The target is a DUF2314 domain-containing protein from Sphingomonadales, and the chain shown may be only one of its domains. Its binding site poses a mixed chemical problem. An exposed loop presents a tyrosine and a proline beside acidic side chains, while nearby helices and strands offer apolar patches interrupted by a lysine, a tryptophan and more acids. A binder has to cover the greasy surface and still answer the charges. The binder here was a nanobody, mutated in successive rounds, each judged against the best design so far, called the parent. Structures and binding changes alike were computed by a prediction model, so they are reasonable estimates at best, not measurements. Both chains are numbered sequentially, not by an antibody scheme.

Target sequence: MKRAHLALAFALALTALPLSAAPQDTRQRDDIAPLSIDKDDRAMNAARAEARRTLPAFLALLANPPEGTGGYAIKFPLEGWEHIWVNELEIDGKVIVGQLANYPEQDGYEIGQSVRVPISQITDWGYRSAKGVMQGHFTTRVLLTRIAPADAAQIRDDMGWSE

Starting nanobody, the first parent: EVQLVESGGGLVQTGDSLRLSCAASGSIFRSGIMAWFRQAPGKQRELVARVSSSGIAKYADFAKVRFTISRDTAKQTVYLQMSSLRPEDTAVYYCAVQFDGLQYWGQGTQVTVSS

In the starting model, CDR3 did much of the work. Binder Asp100 formed a salt bridge with target Lys75, and binder Phe99 lay against target Ile147 and Ile155. Binder Arg50 and Lys58, in CDR2, met the loop from target Tyr103 to Asp107, and binder Ser27, in CDR1, hydrogen-bonded to target Asp151.

## Round 1: isoleucine 33 to phenylalanine

This CDR1 mutation was predicted to leave binding about unchanged, and the parent was kept. Ile33 had rested against the target's Tyr103. In a shifted pose, Phe33 lay against the target's Glu105 instead. A charged carboxylate is a poor partner for an apolar ring, which may be why the added size brought no benefit.

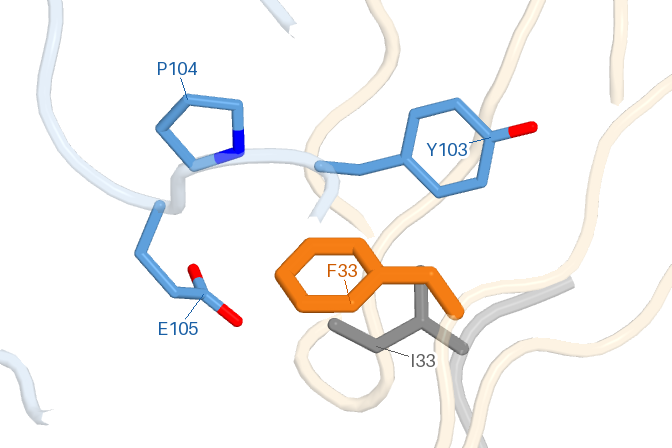
Isoleucine 33 to phenylalanine, with the old side chain in gray, the new one in orange and target residues Tyr103, Pro104 and Glu105 in blue. These views use one predicted model apiece and draw its polar contacts as dashes; the text counts only contacts that most of the models share.

## Round 2: aspartate 100 to asparagine and tyrosine 104 to alanine

With both CDR3 mutations, the design was predicted to bind more weakly, and the parent stayed. Asp100 had formed the salt bridge with target Lys75, along with hydrogen bonds to Trp85 and Thr140. Tyr104 had hydrogen-bonded to target Asp158. The model found no reliable arrangement for the double mutant, so its new contacts cannot be described. Asparagine lacks the charge for a salt bridge and alanine lacks the hydroxyl, so either loss could have contributed; the round does not separate them.

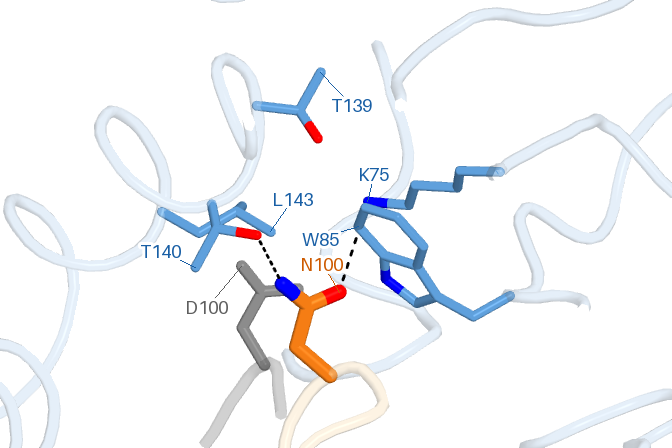
Aspartate 100 to asparagine, shown with target residues Lys75, Trp85, Thr139, Thr140 and Leu143.

## Round 3: serine 54 to proline

Changing this CDR2 residue was predicted to make little difference, and the parent was retained. Neither Ser54 nor Pro54 held a steady contact with the target, although the pose shifted. A side chain that does not engage the target has little binding to lose, which fits the flat result.

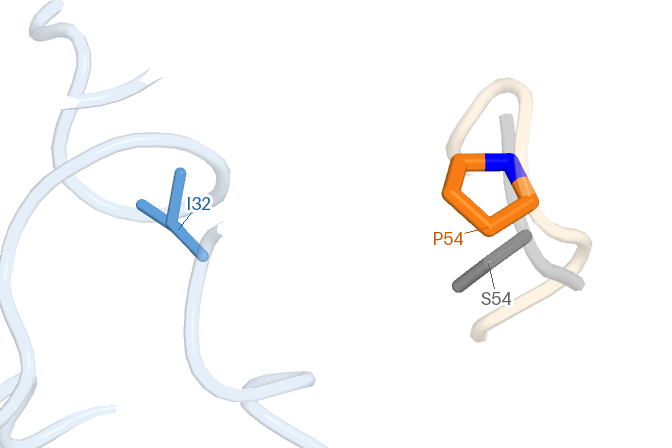
Serine 54 to proline, shown with target residue Ile32.

## Round 4: arginine 50 to phenylalanine and serine 54 to arginine

This pair of CDR2 mutations was predicted to bind more tightly, and both were carried into the new parent. Arg50 had lain against target Tyr103 and hydrogen-bonded to the backbone of Pro104; Phe50 gave up that bond and packed against both residues. Ser54 had made no steady contact, whereas Arg54 formed a salt bridge with target Glu105. Binder Lys58, meanwhile, lost its salt bridge with target Asp107. An aromatic ring beside Tyr103 and a positive charge beside Glu105 are both sensible matches, but the mutations came together and the credit cannot be divided.

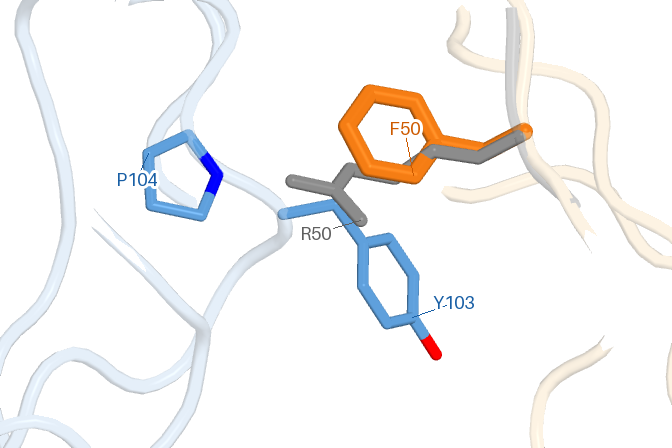
Arginine 50 to phenylalanine, with the old binder laid onto the new pose and target residues Tyr103 and Pro104 drawn.

## Round 5: glycine 101 to valine

A single change in CDR3 was predicted to bind more tightly than the parent, and Val101 was carried forward. Gly101 had made only marginal contact with target Trp85 and Asn102. Val101 packed against Trp85, His137 and Met159, and the backbone of neighboring Asp100 gained a hydrogen bond to Asn102. Glycine has no side chain to bury, so the likely benefit was valine's compact apolar surface.

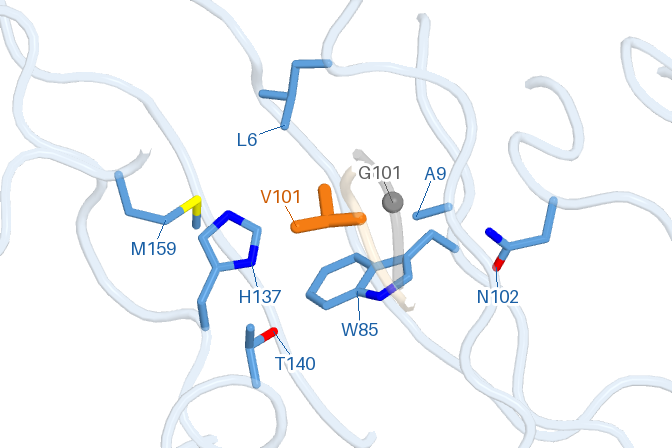
Glycine 101 to valine, shown among target residues including Trp85, Asn102, His137 and Met159.

## Round 6: serine 53 to phenylalanine

Here, too, the CDR2 mutation was predicted to bind about as tightly as the parent, which was kept. Neither side chain made a steady contact with the target. The large ring apparently found no surface to cover, which would explain why its size did not count.

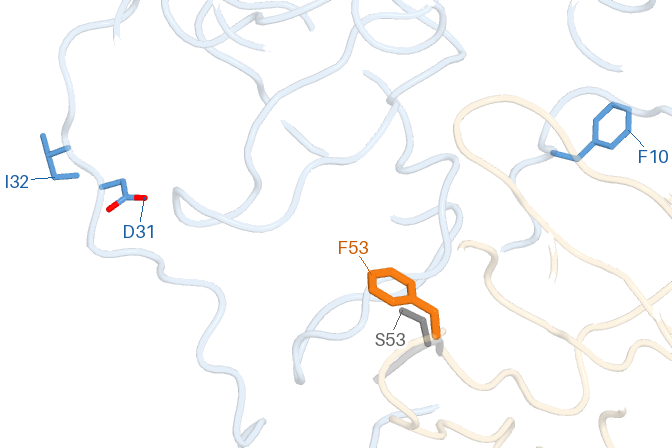
Serine 53 to phenylalanine, shown with target residues Phe10, Asp31 and Ile32.

## Round 7: phenylalanine 50 to serine

Replacing the CDR2 ring with a small polar side chain was predicted to leave binding roughly level, so Phe50 stayed in the parent. Both residues touched target Tyr103. As the pose shifted, binder Ala35 also came to rest against Tyr103, while binder Val101 left target Met159. These exchanges may have offset the lost ring. The result also leaves open how much Phe50 itself had added in round 4.

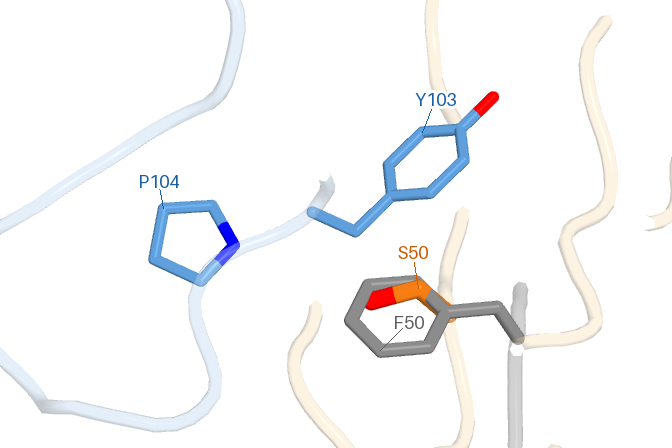
Phenylalanine 50 to serine, shown with target residues Tyr103 and Pro104.

## Round 8: isoleucine 33 to threonine

The parent with this CDR1 mutation was predicted to bind more tightly, and Thr33 was carried forward. Ile33 and Thr33 both lay against target Tyr103. Elsewhere, binder Ala35 gained contact with Tyr103 and binder Gln107 with target His5, while binder Val2 lost its contacts with target Gln154. The contacts do not clearly explain the gain; threonine's smaller, partly polar side chain may simply suit this mixed surface better.

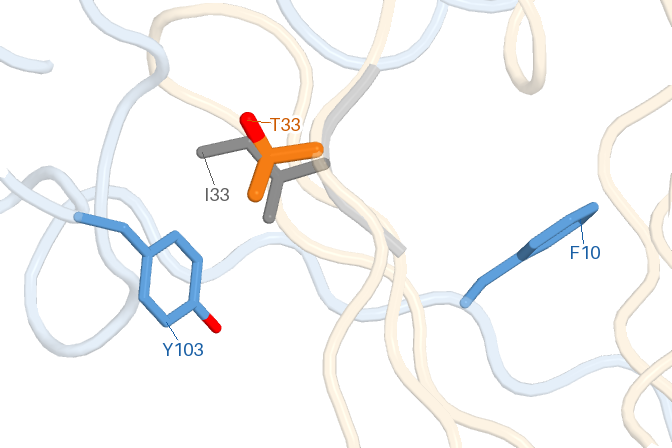
Isoleucine 33 to threonine, shown with target residues Phe10 and Tyr103.

## Round 9: arginine 54 to serine

This CDR2 mutation was predicted to change binding little, and the parent kept Arg54. The arginine had packed against target Glu105 and formed a salt bridge with it. Ser54 kept a hydrogen bond to the same residue in a shifted pose, which may have made up for the lost charge pairing. Arg54 therefore looked compatible with the site, but not essential.

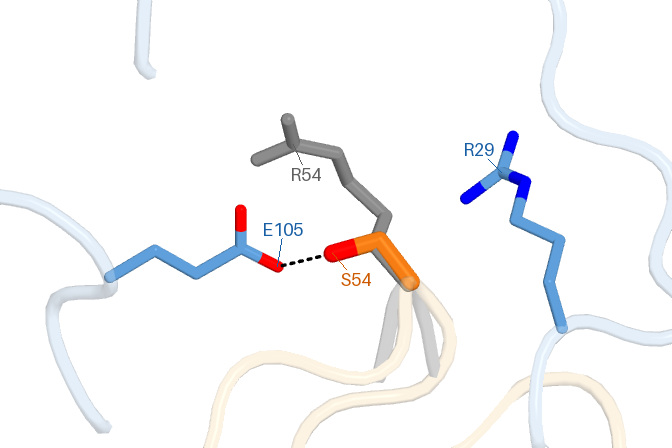
Arginine 54 to serine, with the old binder laid onto the new pose and target residues Arg29 and Glu105 drawn.

## Round 10: leucine 102 to phenylalanine

Enlarging this CDR3 side chain was predicted to give about the same binding, and the parent was unchanged. Leu102 had packed against target Ile155 and Met159. Phe102 kept both and added Leu6, Leu8 and Thr140. In exchange, binder Phe99 lost target Leu144, binder Val101 lost Met159, and the backbone of binder Ile28 lost its hydrogen bond to Asp151. The extra apolar contact was probably offset by those losses.

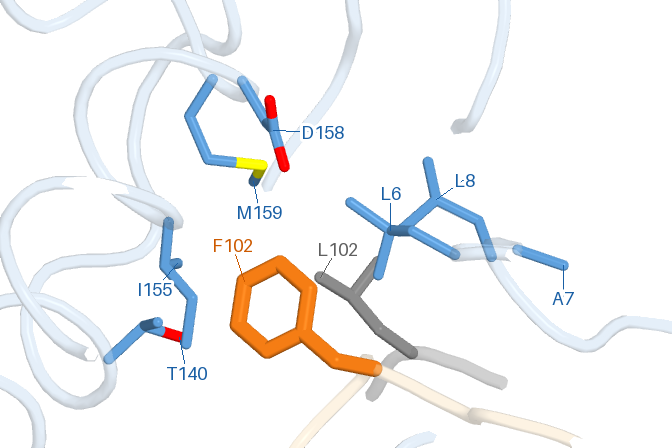
Leucine 102 to phenylalanine, shown among target residues including Leu6, Leu8, Thr140, Ile155 and Met159.

## Round 11: threonine 33 to glutamate

Putting an acid in CDR1 was predicted to bind much more weakly, and the parent kept Thr33. Glu33 still touched target Tyr103 and even hydrogen-bonded to its backbone, but its negative charge sat close to that of target Glu105. The backbone hydrogen bond from binder Ile28 to target Asp151 also disappeared. Repulsion between like charges is the most likely reason.

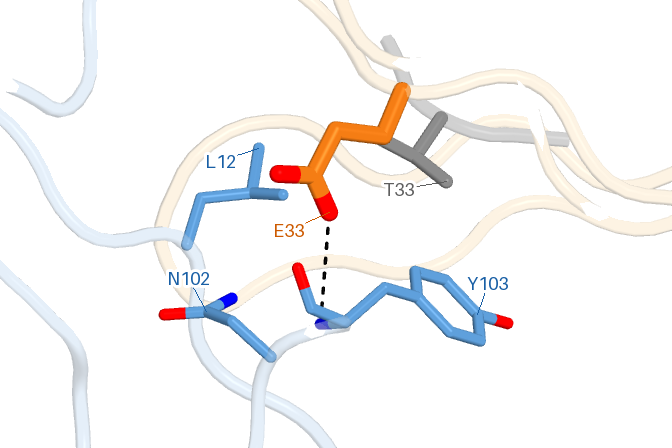
Threonine 33 to glutamate, shown with target residues Leu12, Asn102 and Tyr103.

## Round 12: serine 31 to threonine

For this CDR1 mutation, predicted binding was about level with the parent, which was kept. Serine and threonine alike made only slight contact with target Ile147. One added methyl group on a side chain so little engaged would be expected to matter little.

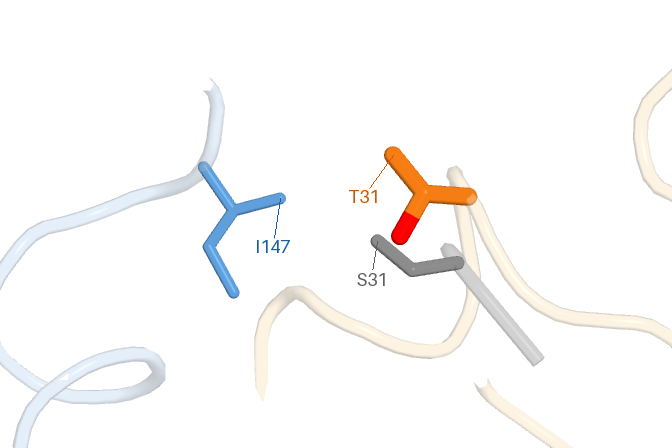
Serine 31 to threonine, shown with target residue Ile147.

## Round 13: phenylalanine 50 to leucine

This CDR2 mutation was predicted to bind more weakly, and Phe50 remained in the parent. Phe50 had lain against target Tyr103; Leu50 touched both Tyr103 and Glu105. Binder Leu47 lost its contact with Tyr103, and the backbone of binder Ile28 lost its hydrogen bond to Asp151. Serine had been tolerated here, so losing the ring is not a sufficient explanation. An apolar leucine beside a charged glutamate may be part of the cost.

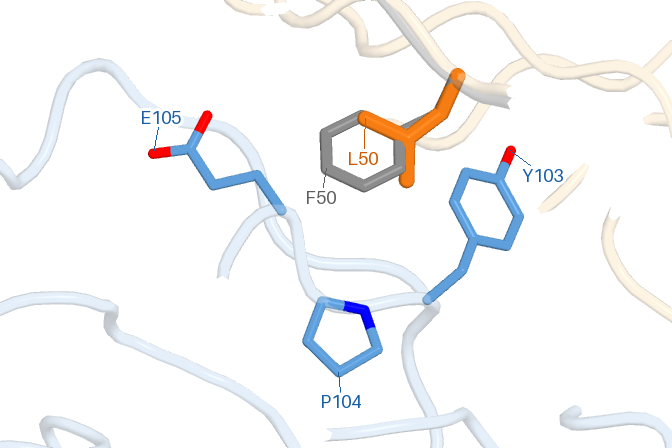
Phenylalanine 50 to leucine, with the old binder laid onto the new pose and target residues Tyr103, Pro104 and Glu105 drawn.

## Round 14: glutamine 98 to serine

Shortening this CDR3 side chain was predicted to bind more weakly, and the parent was retained. Gln98 had hydrogen-bonded to target Asn102 and to the backbone of Ala101 while packing against Tyr103. Ser98 kept only the Tyr103 contact. Serine is polar but short, so it probably could not replace the hydrogen bonds of the longer amide.

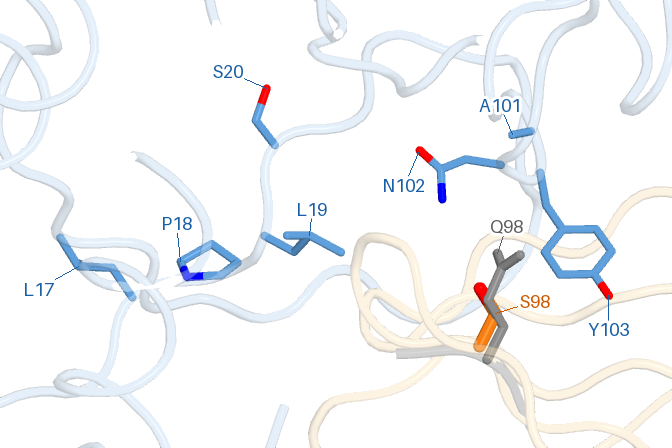
Glutamine 98 to serine, shown among target residues including Ala101, Asn102 and Tyr103.

## Round 15: valine 101 to glycine

Undoing the round 5 mutation in the current parent was predicted to bind much more weakly, so Val101 stayed. Its contacts with target Trp85, His137 and Met159 shrank to a marginal touch on Trp85 and Asn102. Binder Leu102 also lost target Ile155. Removing the apolar side chain probably left that surface poorly covered, consistent with the earlier gain.

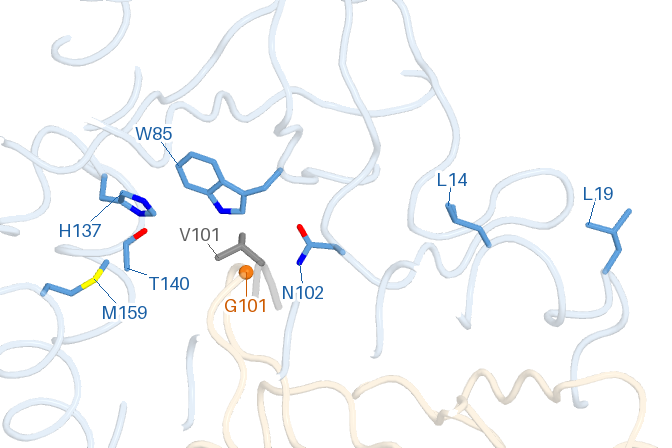
Valine 101 to glycine, shown among target residues including Trp85, Asn102, His137 and Met159.

## Round 16: threonine 33 to asparagine and phenylalanine 99 to methionine

Together, these CDR1 and CDR3 mutations were predicted to bind more weakly, and neither was carried forward. Thr33 had packed against target Tyr103, which Asn33 only grazed. Phe99 had covered target Leu144, Ile147 and Ile155, whereas Met99 kept only Ile147. Reduced apolar contact may explain the loss, but the round cannot say which mutation mattered more.

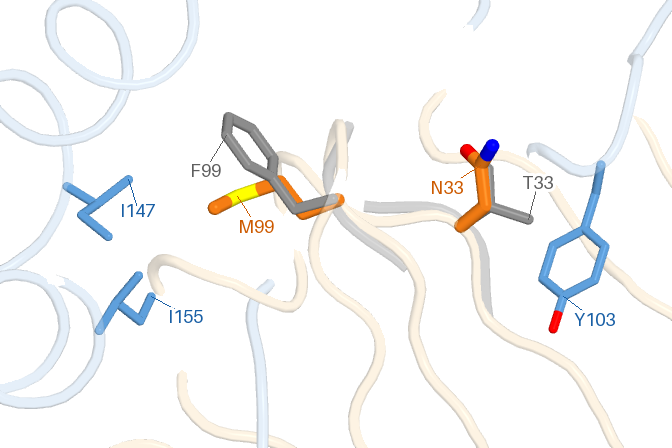
Threonine 33 to asparagine and phenylalanine 99 to methionine, with the old binder laid onto the new pose and target residues Tyr103, Ile147 and Ile155 drawn.

## Final design

The best design was the parent set in round 8, carrying Thr33, Phe50, Arg54 and Val101. It was predicted to bind much more tightly than the starting nanobody.

Final nanobody sequence: EVQLVESGGGLVQTGDSLRLSCAASGSIFRSGTMAWFRQAPGKQRELVAFVSSRGIAKYADFAKVRFTISRDTAKQTVYLQMSSLRPEDTAVYYCAVQFDVLQYWGQGTQVTVSS

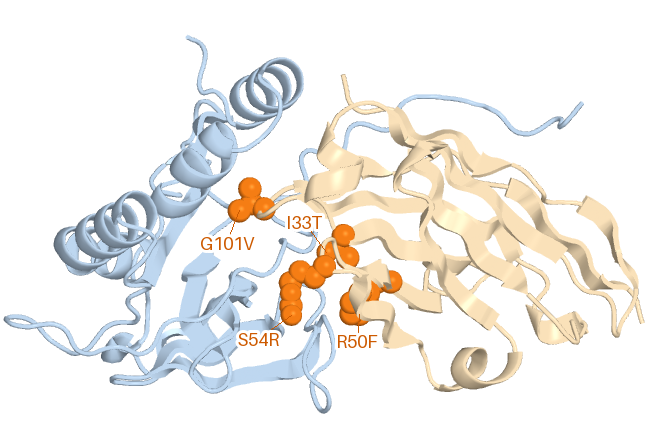
The whole final complex, with the target in pale blue, the binder in pale orange and the side chains that differ from the start as orange spheres.

## What this target wants from a binder

The predictions favored a CDR3 that combines apolar cover with precise polar contacts. Position 101 gave the clearest lesson: a compact apolar side chain against target Trp85, His137 and Met159 was favored over glycine in both directions. Position 98 favored a long amide that can hydrogen-bond around target Ala101 and Asn102. An acid at 100, facing Lys75, and a large aromatic at 99, over Leu144, Ile147 and Ile155, looked valuable, though each was tested only alongside another mutation. At 102, leucine and phenylalanine served about equally.

Near target Tyr103 and Glu105, the predictions favored a small, neutral threonine at 33 and warned strongly against an acid there. Position 50 accepted phenylalanine or serine, but leucine looked weaker. Arginine at 54 can pair with Glu105, yet serine did about as well. Positions 31 and 53 made little contact and offered little to gain from the changes tried.